# Shaping a nanobody against LppV

Target, lipoprotein LppV from Mycobacterium adipatum (possibly a single domain): MAASDAEAELRTRPSFEEARQQYRAAIEGWAAQIASMSPELTWHVKEDSWGGCSGDYVDTAGVHTYAYVVFSAPIADEIWPSALDVVRHGAAQLGAANVTTPVDRPGDHHVVFSGNDGVTVEFGTKAAGVLSATSDCRLRRADMPPGS

Starting nanobody: QVQLQESGGGLVQAGGSLTLSCAVSGLKFNLKAMGWFRQAPGKEREFVAAILLIIGEPYYTDSVKGRFTISRDNAKNTVFLQMNSLKPEDTAVYYCAAARASLIFYLENPPVYEYWGQGTQVTVSS

Computed backbone of the complex, before any changes:
């Protein structure tokens, strides 16, 4: 993709600030639902960060979000299918409907949902349950044309 | 198509240093993690180091901590492995690998990585 096309594409997307808020709220909502399935399971946000884009957007002012939640304990196999369902539905709402499963064995699960342009949701459990969500490339509001 | 090409391998005396490079081409989307693995003859491919590209956070296997440093140059899509204080036990073919997802607890597992280089030989003589 030519550099001018990359800039034009990013201008059509909602801002980085909107994505950060959307992804943070989504991952917290999924974590809360999952925690409600198991007594004493809690969670916290370990990362709410961002970084420069790569690939076709490497030379743009674009950034993408990175949100990461850690649970207080492993996600038990008994609730794993129900917990995964929460994440699968949530990931699909973000456009991340393509699924791969790098690890799937008792007590050790890792599922990746991906969409266009680097949209990614990851859900796993081993020593602890973990969730992450990464947006596609976005421009900060300050880098967008007025009236967008 | 994403392609990874390692360079910088070779023969070095124990205590010496080498820098491996991994150049990424054909990239159309954000990669989330890159790593280095190594394989000695007759052994399983083992994890050496990985880096989460978005936040620049490195991870190392215990045997290389303090001696090896992984770093990145996202502008050129290149990842480096600086290897210092090399030991004969570090002798192996070193492979670069990349993943579209950041799998924090699984960065040491080869199946996590979708793309692999051809490997570069590192030989450390005593």
């Amino acid at each position: 993709m030519a550099a001018s096309d990359a800039e034009a594409e990013l201008r059509t997307r909602p801002s980085f600030e909107e994505a950060r808020q959307q992804y943070r709220a989504a991952i917290e909502g999924w974590a809360a639902q999952i925690a409600s399935m198991s007594p004493e399971l809690t969670w916290h946000v370990k990362e709410d960060s961002w970084g420069g884009c790569s690939g076709d957007y490497v030379d743009t002012a674009g950034v993408h979000t990175y949100a990461y939640v850690v649970f207080s304990a492993p996600i038990a196999d008994e609730i794993w299918p129900s917990a995964l369902d929460v994440v699968r539905h949530g990931a699909a709402q973000l456009g991340a409907a393509n699924v791969t499963t790098p690890v799937d064995r008792p007590g050790d699960h890792h599922v990746v949902f991906s969409g266009n342009d680097g949209v990614t949701v990851e859900f796993g459990t081993k020593a602890a349950g973990v969730l992450s969500a990464t947006s596609d490339c976005r421009l900060r509001r300050a880098d967008m044309p007025p009236g967008s | 198509q994403v392609q990874l090409q390692e360079s910088g391998g070779g023969l070095v005396q124990a205590g010496g240093s080498l820098t491996l490079s991994c150049a990424v081409s054909g990239l159309k989307f954000n990669l989330k993690a890159m790593g280095w693995f190594r394989q000695a003859p007759g052994k399983e491919r083992e994890f050496v180091a990985a880096i989460l590209l978005i936040i620049g956070e490195p991870y190392y296997t215990d045997s290389v901590k303090g001696r090896f440093t992984i770093s990145r140059d996202n502008a050129k899509n290149t990842v480096f492995l600086q290897m210092n204080s090399l030991k004969p036990e570090d002798t192996a073919v070193y492979y670069c690998a990349a993943a579209r997802a950041s799998l924090i607890f699984y960065l040491e597992n080869p199946p996590v990585y979708e793309y692999w280089g051809q490997g570069t030989q590192v030989t450390v003589s005593s």

The site lay mostly on the target's β-strands. The binder's CDR3 sat among target Y68, H110, E122 and V130, its CDR2 against W50, H64 and Y66, and its CDR1 near S54 and G118. Numbering runs sequentially along each chain, without an antibody scheme. All structures and changes in binding were computed, and none was checked by experiment.

## CDR3 and CDR2 on the strands

The double mutant F105D/E108D was predicted to bind better than the start. Binder F105 had packed against target A128 and V130, whereas D105 only grazed Y68, K126 and V130. Binder residue 108 made no lasting contact in either form. An aspartate may suit the neighborhood of a lysine, but neither swap was tried alone, so neither can take the credit. The pair became the running best.

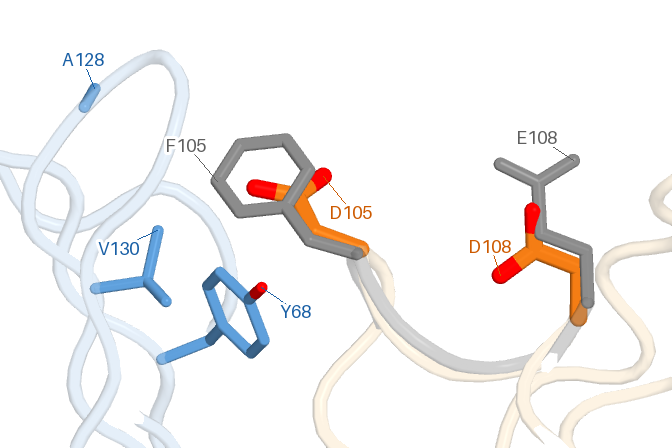
F105D/E108D near target Y68, A128 and V130, with old side chains in gray, new ones in orange and target residues in blue. The close-ups each come from a single predicted structure, whose polar contacts are dashed; the description keeps to bonds found in a majority of the models.

With I55G, the modelled interaction got weaker. The CDR2 isoleucine had rested on target E47, and glycine, having no side chain, held no contact. Binder I104 also lost its packing and backbone hydrogen bond with target Y68, suggesting that I55 helped seat CDR3. Isoleucine stayed.

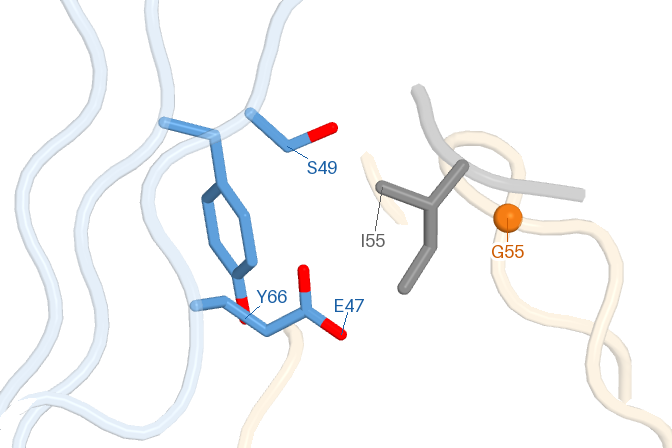
I55G with target E47, S49 and Y66.

Y106R left predicted affinity about the same. The CDR3 tyrosine had packed on target V103, H110 and G124 and hydrogen-bonded to D108 and the backbone of H109 and T125. Arginine kept those backbone bonds and the H110 contact and formed a salt bridge with target D108. That may have offset the reduced packing and a lost backbone bond between binder L103 and target E122. The swap was not kept.

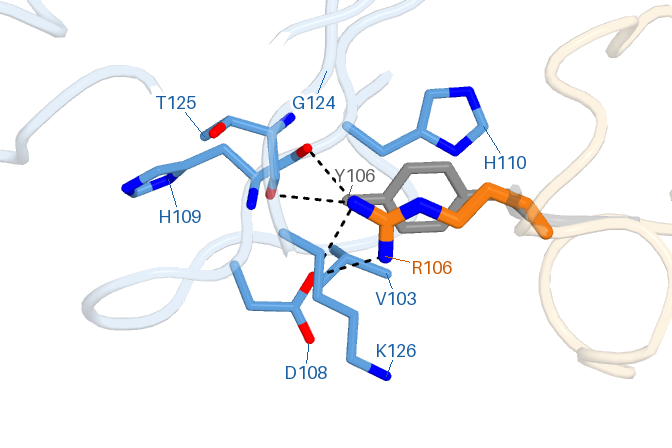
Y106R among target V103, D108, H109, H110 and G124 to K126.

## The CDR1 edge and the CDR3 tip

L27N made no real difference to predicted binding. The CDR1 leucine had leaned on target G55, which asparagine hardly reached. This contact apparently contributed little, and the running best stood.

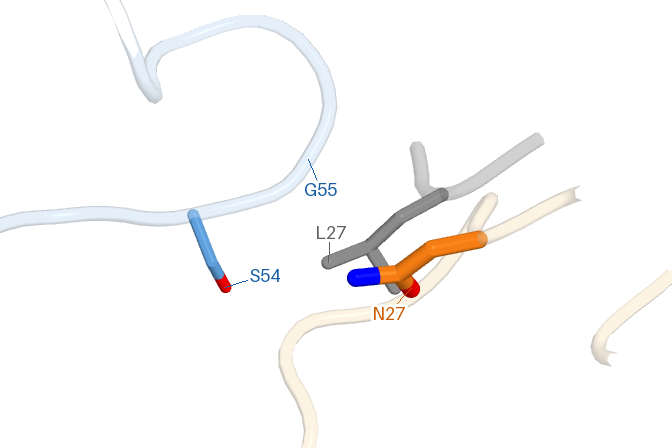
L27N beside target S54 and G55.

Predicted affinity was much lower for Y106G. Glycine gave up all the tyrosine's packing and hydrogen bonds, while binder S102 and L103 lost contacts with target Y66 and Y68, respectively. Since arginine had been tolerated, the position seemed to need a large side chain able to donate hydrogen bonds. The mutant was dropped.

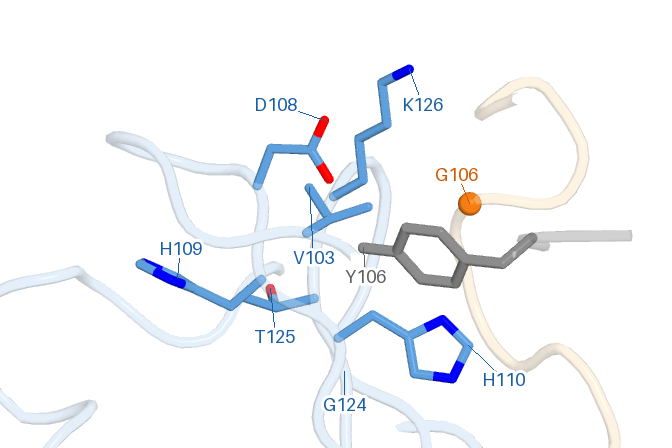
Y106G with target V103, D108, H109, H110 and G124 to K126.

K28T strengthened the modelled interaction. The CDR1 lysine had only brushed target D56, and threonine had no steady partner, so local contacts do not explain the gain. Elsewhere, binder K32, I54 and I55 gained packing on target T120, T134 and W50, respectively, while L103 and Y106 lost hydrogen bonds. This mutant became the running best.

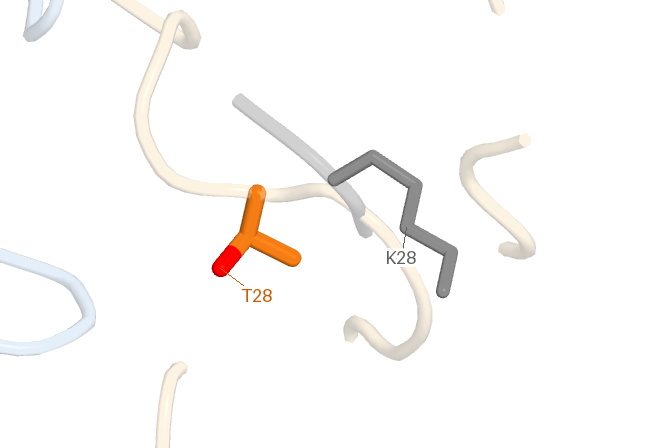
K28T, with the old binder laid onto the new pose and no target residue close enough to draw.

## The strand around target E122

S102H was predicted to bind much worse. The CDR3 serine had hydrogen-bonded to target E122 through both side chain and backbone, and to Y66 through its backbone. Histidine kept the E122 bonds, packed on Y66 and added bonds to S132 and T134, but binder K32, I55 and L103 all lost packing. The larger ring probably pushed its neighbors out of place, and it was not adopted.

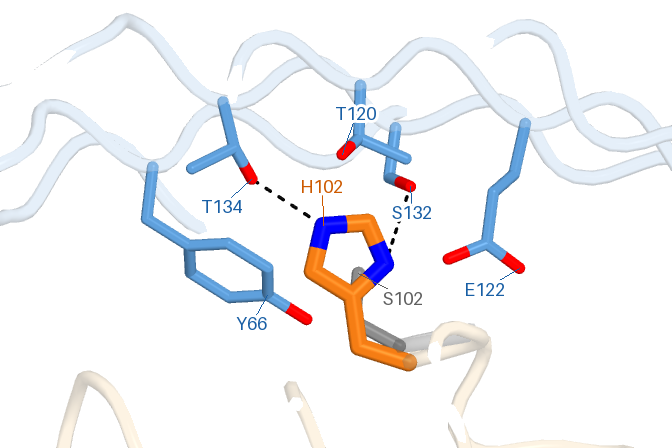
S102H among target Y66, T120, E122, S132 and T134.

For S102P, too, predicted affinity was far lower. No reliable pose emerged, so its contacts could not be read. Proline has neither a hydroxyl nor a backbone NH, and presumably could not reproduce the serine's bonds to target E122. Serine remained.

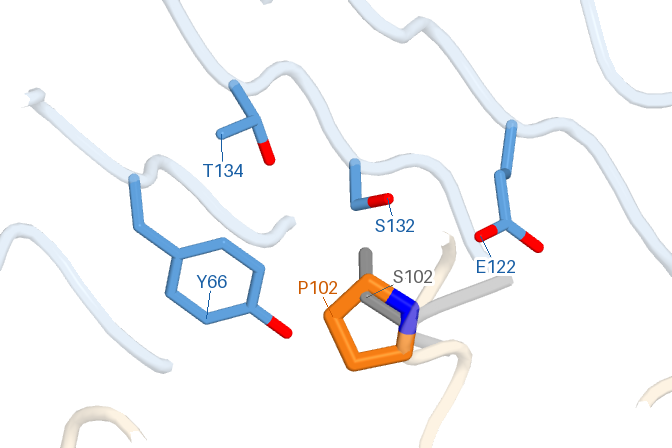
S102P with target Y66, E122, S132 and T134.

## The aromatic patch at target Y66 and Y68

The modelled interaction got much weaker with I55K. In the running best, isoleucine packed on target W50 and Y66. Lysine instead formed a salt bridge with E47 and lay against S49. Binder E57 came close to the like-charged target E47, and I54, L103 and I104 lost packing. The salt bridge apparently could not replace hydrophobic contact, and the swap was discarded.

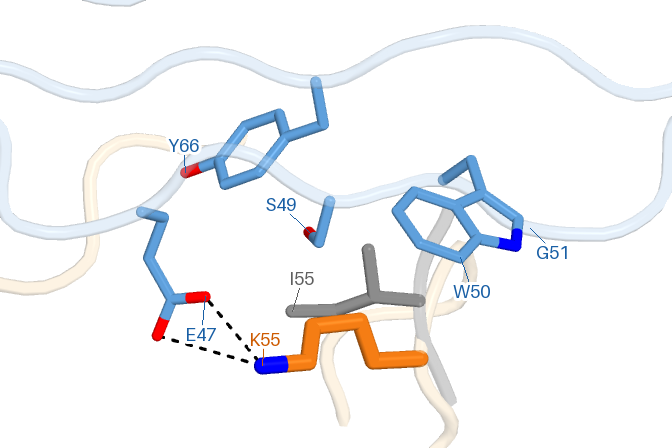
I55K with target E47, S49, W50, G51 and Y66.

I104P raised predicted affinity. The CDR3 isoleucine had packed on target Y66 and Y68, with a backbone hydrogen bond to Y68; proline kept only the Y68 packing. Among other gains and losses, binder L103 recovered its backbone bond to target E122. Proline restricts the backbone and may have held the loop in a favorable shape. It joined the running best.

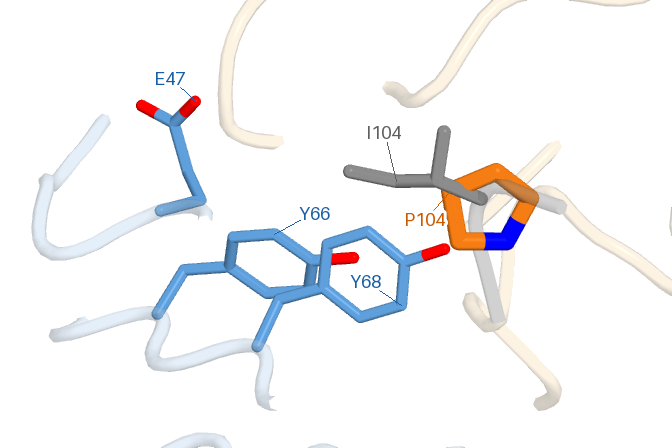
I104P beside target E47, Y66 and Y68.

P104Y was predicted to bind worse. Tyrosine still packed on target Y68 and also reached K46, but binder K32, I55 and D105 lost packing, although I54 and L103 gained some. The result fit the idea that loop shape mattered more than bulk here, and proline was retained.

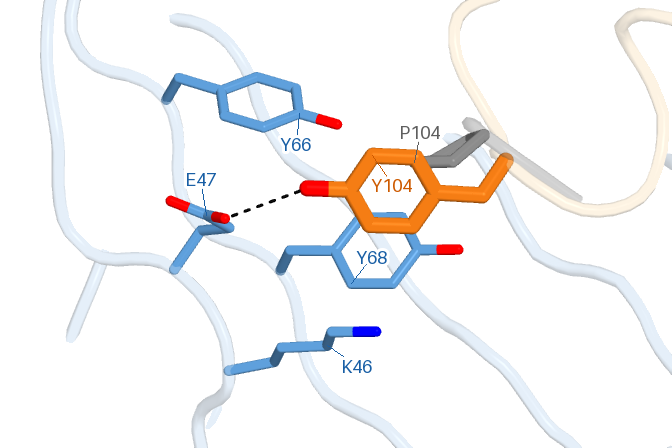
P104Y with target K46, E47, Y66 and Y68.

## The CDR3 tip and CDR2

Predicted affinity was higher with Y106W. The tyrosine, in this background, again hydrogen-bonded to target D108 and the backbone of H109 and T125. Tryptophan gave up the backbone bonds but kept the one to D108, and extended the packing from H110 and G124 to T125, K126 and V130. Its broad ring probably covered this surface better while still supplying a donor. The swap was carried forward.

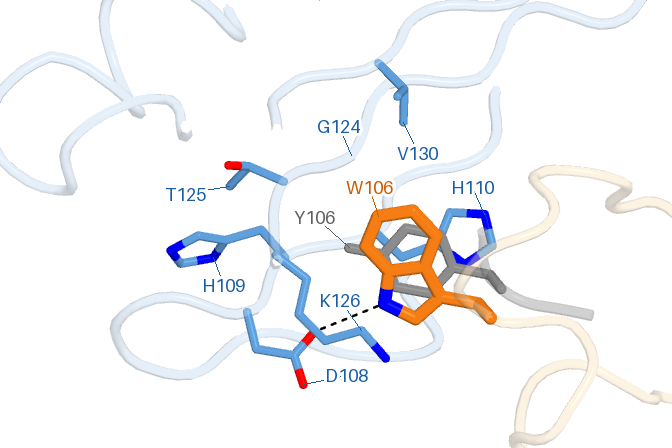
Y106W among target D108, H109, H110, G124 to K126 and V130.

I54W/D105M made the modelled interaction much weaker. Binder I54 had packed on target G51, H64 and T134, whereas tryptophan lay on W50, G51 and Y66. M105 packed on target K126 but lacked the backbone hydrogen bond that D105 had made to it. Binder I55 and L103 also lost packing. Either swap could have been responsible, and both were dropped.

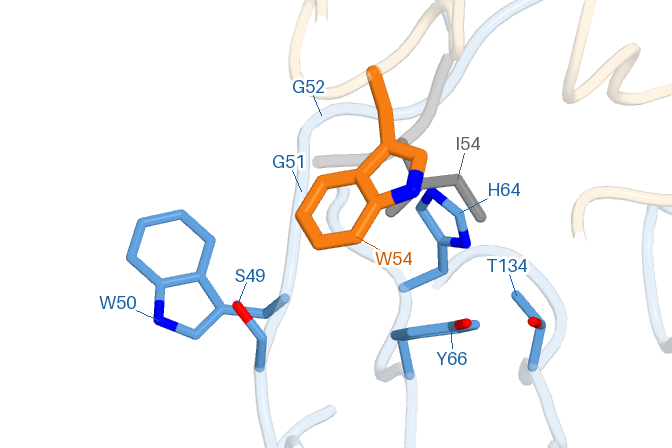
I54W with target S49 to G52, H64, Y66 and T134.

## The center of the site and the CDR1 rim

A101E was predicted to bind far worse. The CDR3 alanine had barely reached target H110, V112 and E122. Glutamate pressed against them, and binder L103 lost its backbone bond to E122. Crowding an acid against another acid was the likely cost, so alanine stayed.

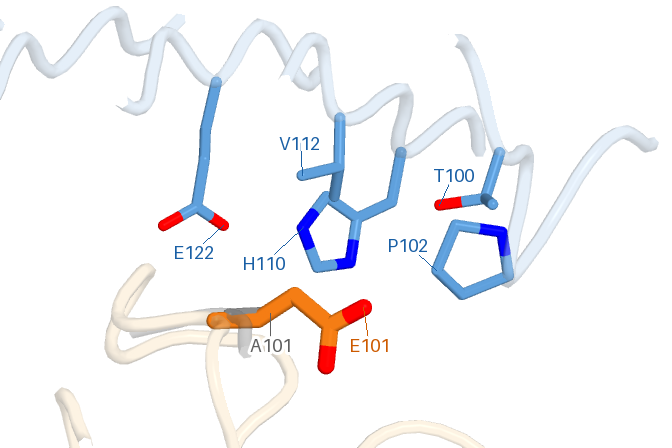
A101E with target T100, P102, H110, V112 and E122.

Predicted affinity fell sharply with S102T. Threonine kept the backbone bond to target E122 but lost the side-chain bond. CDR1 also shifted its contacts from target D117 and G118 toward S54 and D56. Even an added methyl group seemed to disturb the fit, and the swap was rejected.

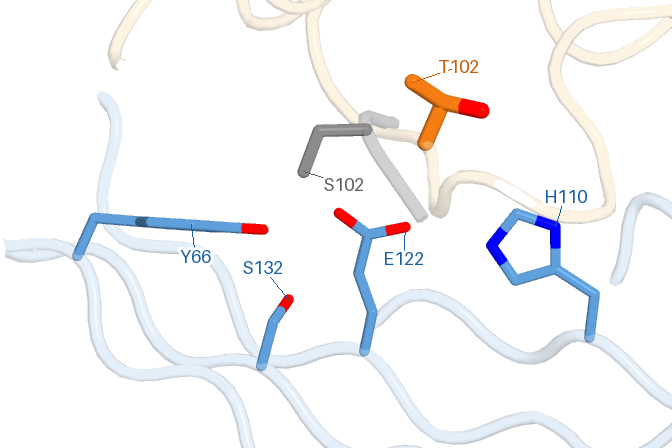
S102T with target Y66, H110, E122 and S132.

L103V gave a much weaker modelled interaction. The CDR3 leucine had packed on target Y68, H110, E122, F123 and V130, with a backbone bond to E122. Valine kept that bond but no longer reached H110 or F123, probably leaving the hollow underfilled. Leucine was kept.

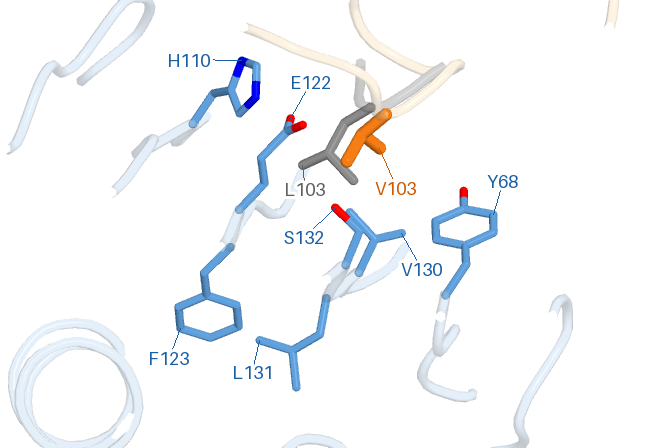
L103V among target Y68, H110, E122, F123 and V130 to S132.

With F29H, predicted binding was essentially unchanged. The CDR1 phenylalanine had rested on target D117, and histidine rested on G55 instead. This rim apparently accepted either ring, and the running best was left as it was.

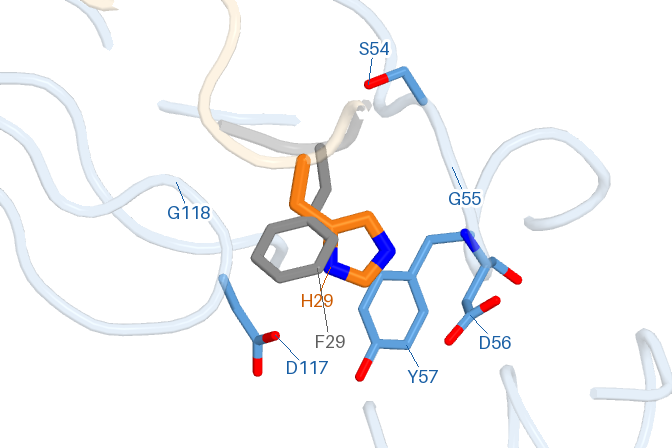
F29H with target S54 to Y57, D117 and G118.

L103F was predicted to bind much worse. Phenylalanine kept the leucine's packing partners and added target L131 and S132, but lost the backbone bond to E122. Binder P104 also came off target Y68. The ring was probably too large to let the backbone settle, and it was not kept.

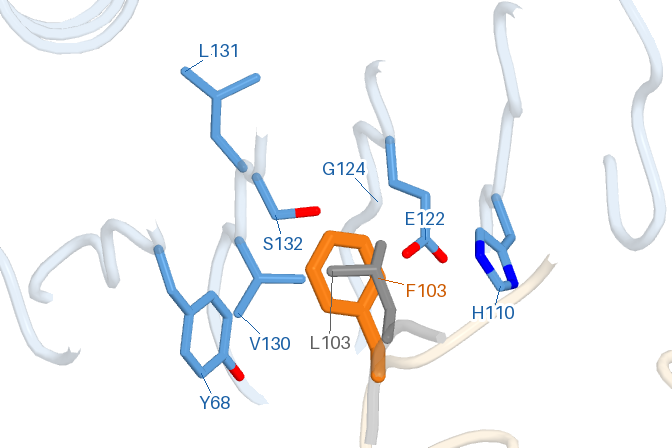
L103F among target Y68, H110, E122, G124 and V130 to S132.

## What the target wants

The best design overall carried K28T/I104P/F105D/Y106W/E108D. It was predicted to bind much better than the start, and its interface was modelled with confidence.

Final sequence: QVQLQESGGGLVQAGGSLTLSCAVSGLTFNLKAMGWFRQAPGKEREFVAAILLIIGEPYYTDSVKGRFTISRDNAKNTVFLQMNSLKPEDTAVYYCAAARASLPDWLDNPPVYEYWGQGTQVTVSS

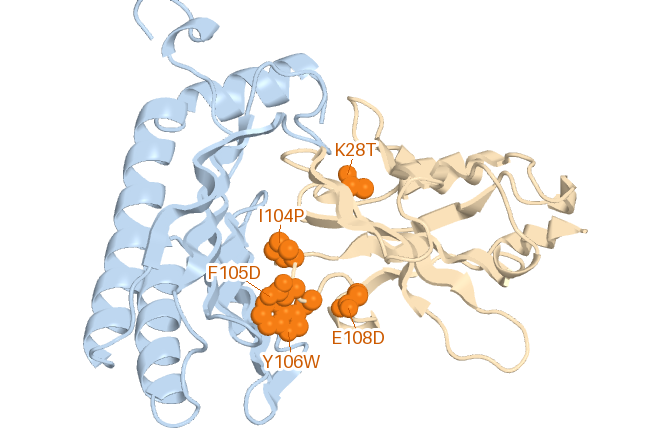
The final complex, with the target pale blue, the binder pale orange and the side chains that differ from the start as orange spheres.

The predictions favored a closely fitted CDR3: a small, uncharged residue at 101, serine at 102 bonding to target E122, and leucine at 103 filling the adjacent hollow while its backbone also bonded to E122. They favored proline at 104 against target Y68 and a large hydrogen-bond donor at 106, best of all tryptophan, between target H110 and V130.

In CDR2, the models preferred hydrophobic isoleucine at 55, near target Y66. Binder I54, D105 and D108 belonged to the best design but were never tested singly. In CDR1, positions 27 and 29 tolerated the swaps tried, and threonine was favored over lysine at 28.

The predictions argued against an acid at 101, added bulk or proline at 102, a smaller or larger residue at 103, tyrosine at 104, lysine at 55, and glycine at 55 or 106. Extra contacts were generally a poor trade when they came with the loss of existing hydrogen bonds to target E122 or of neighboring packing.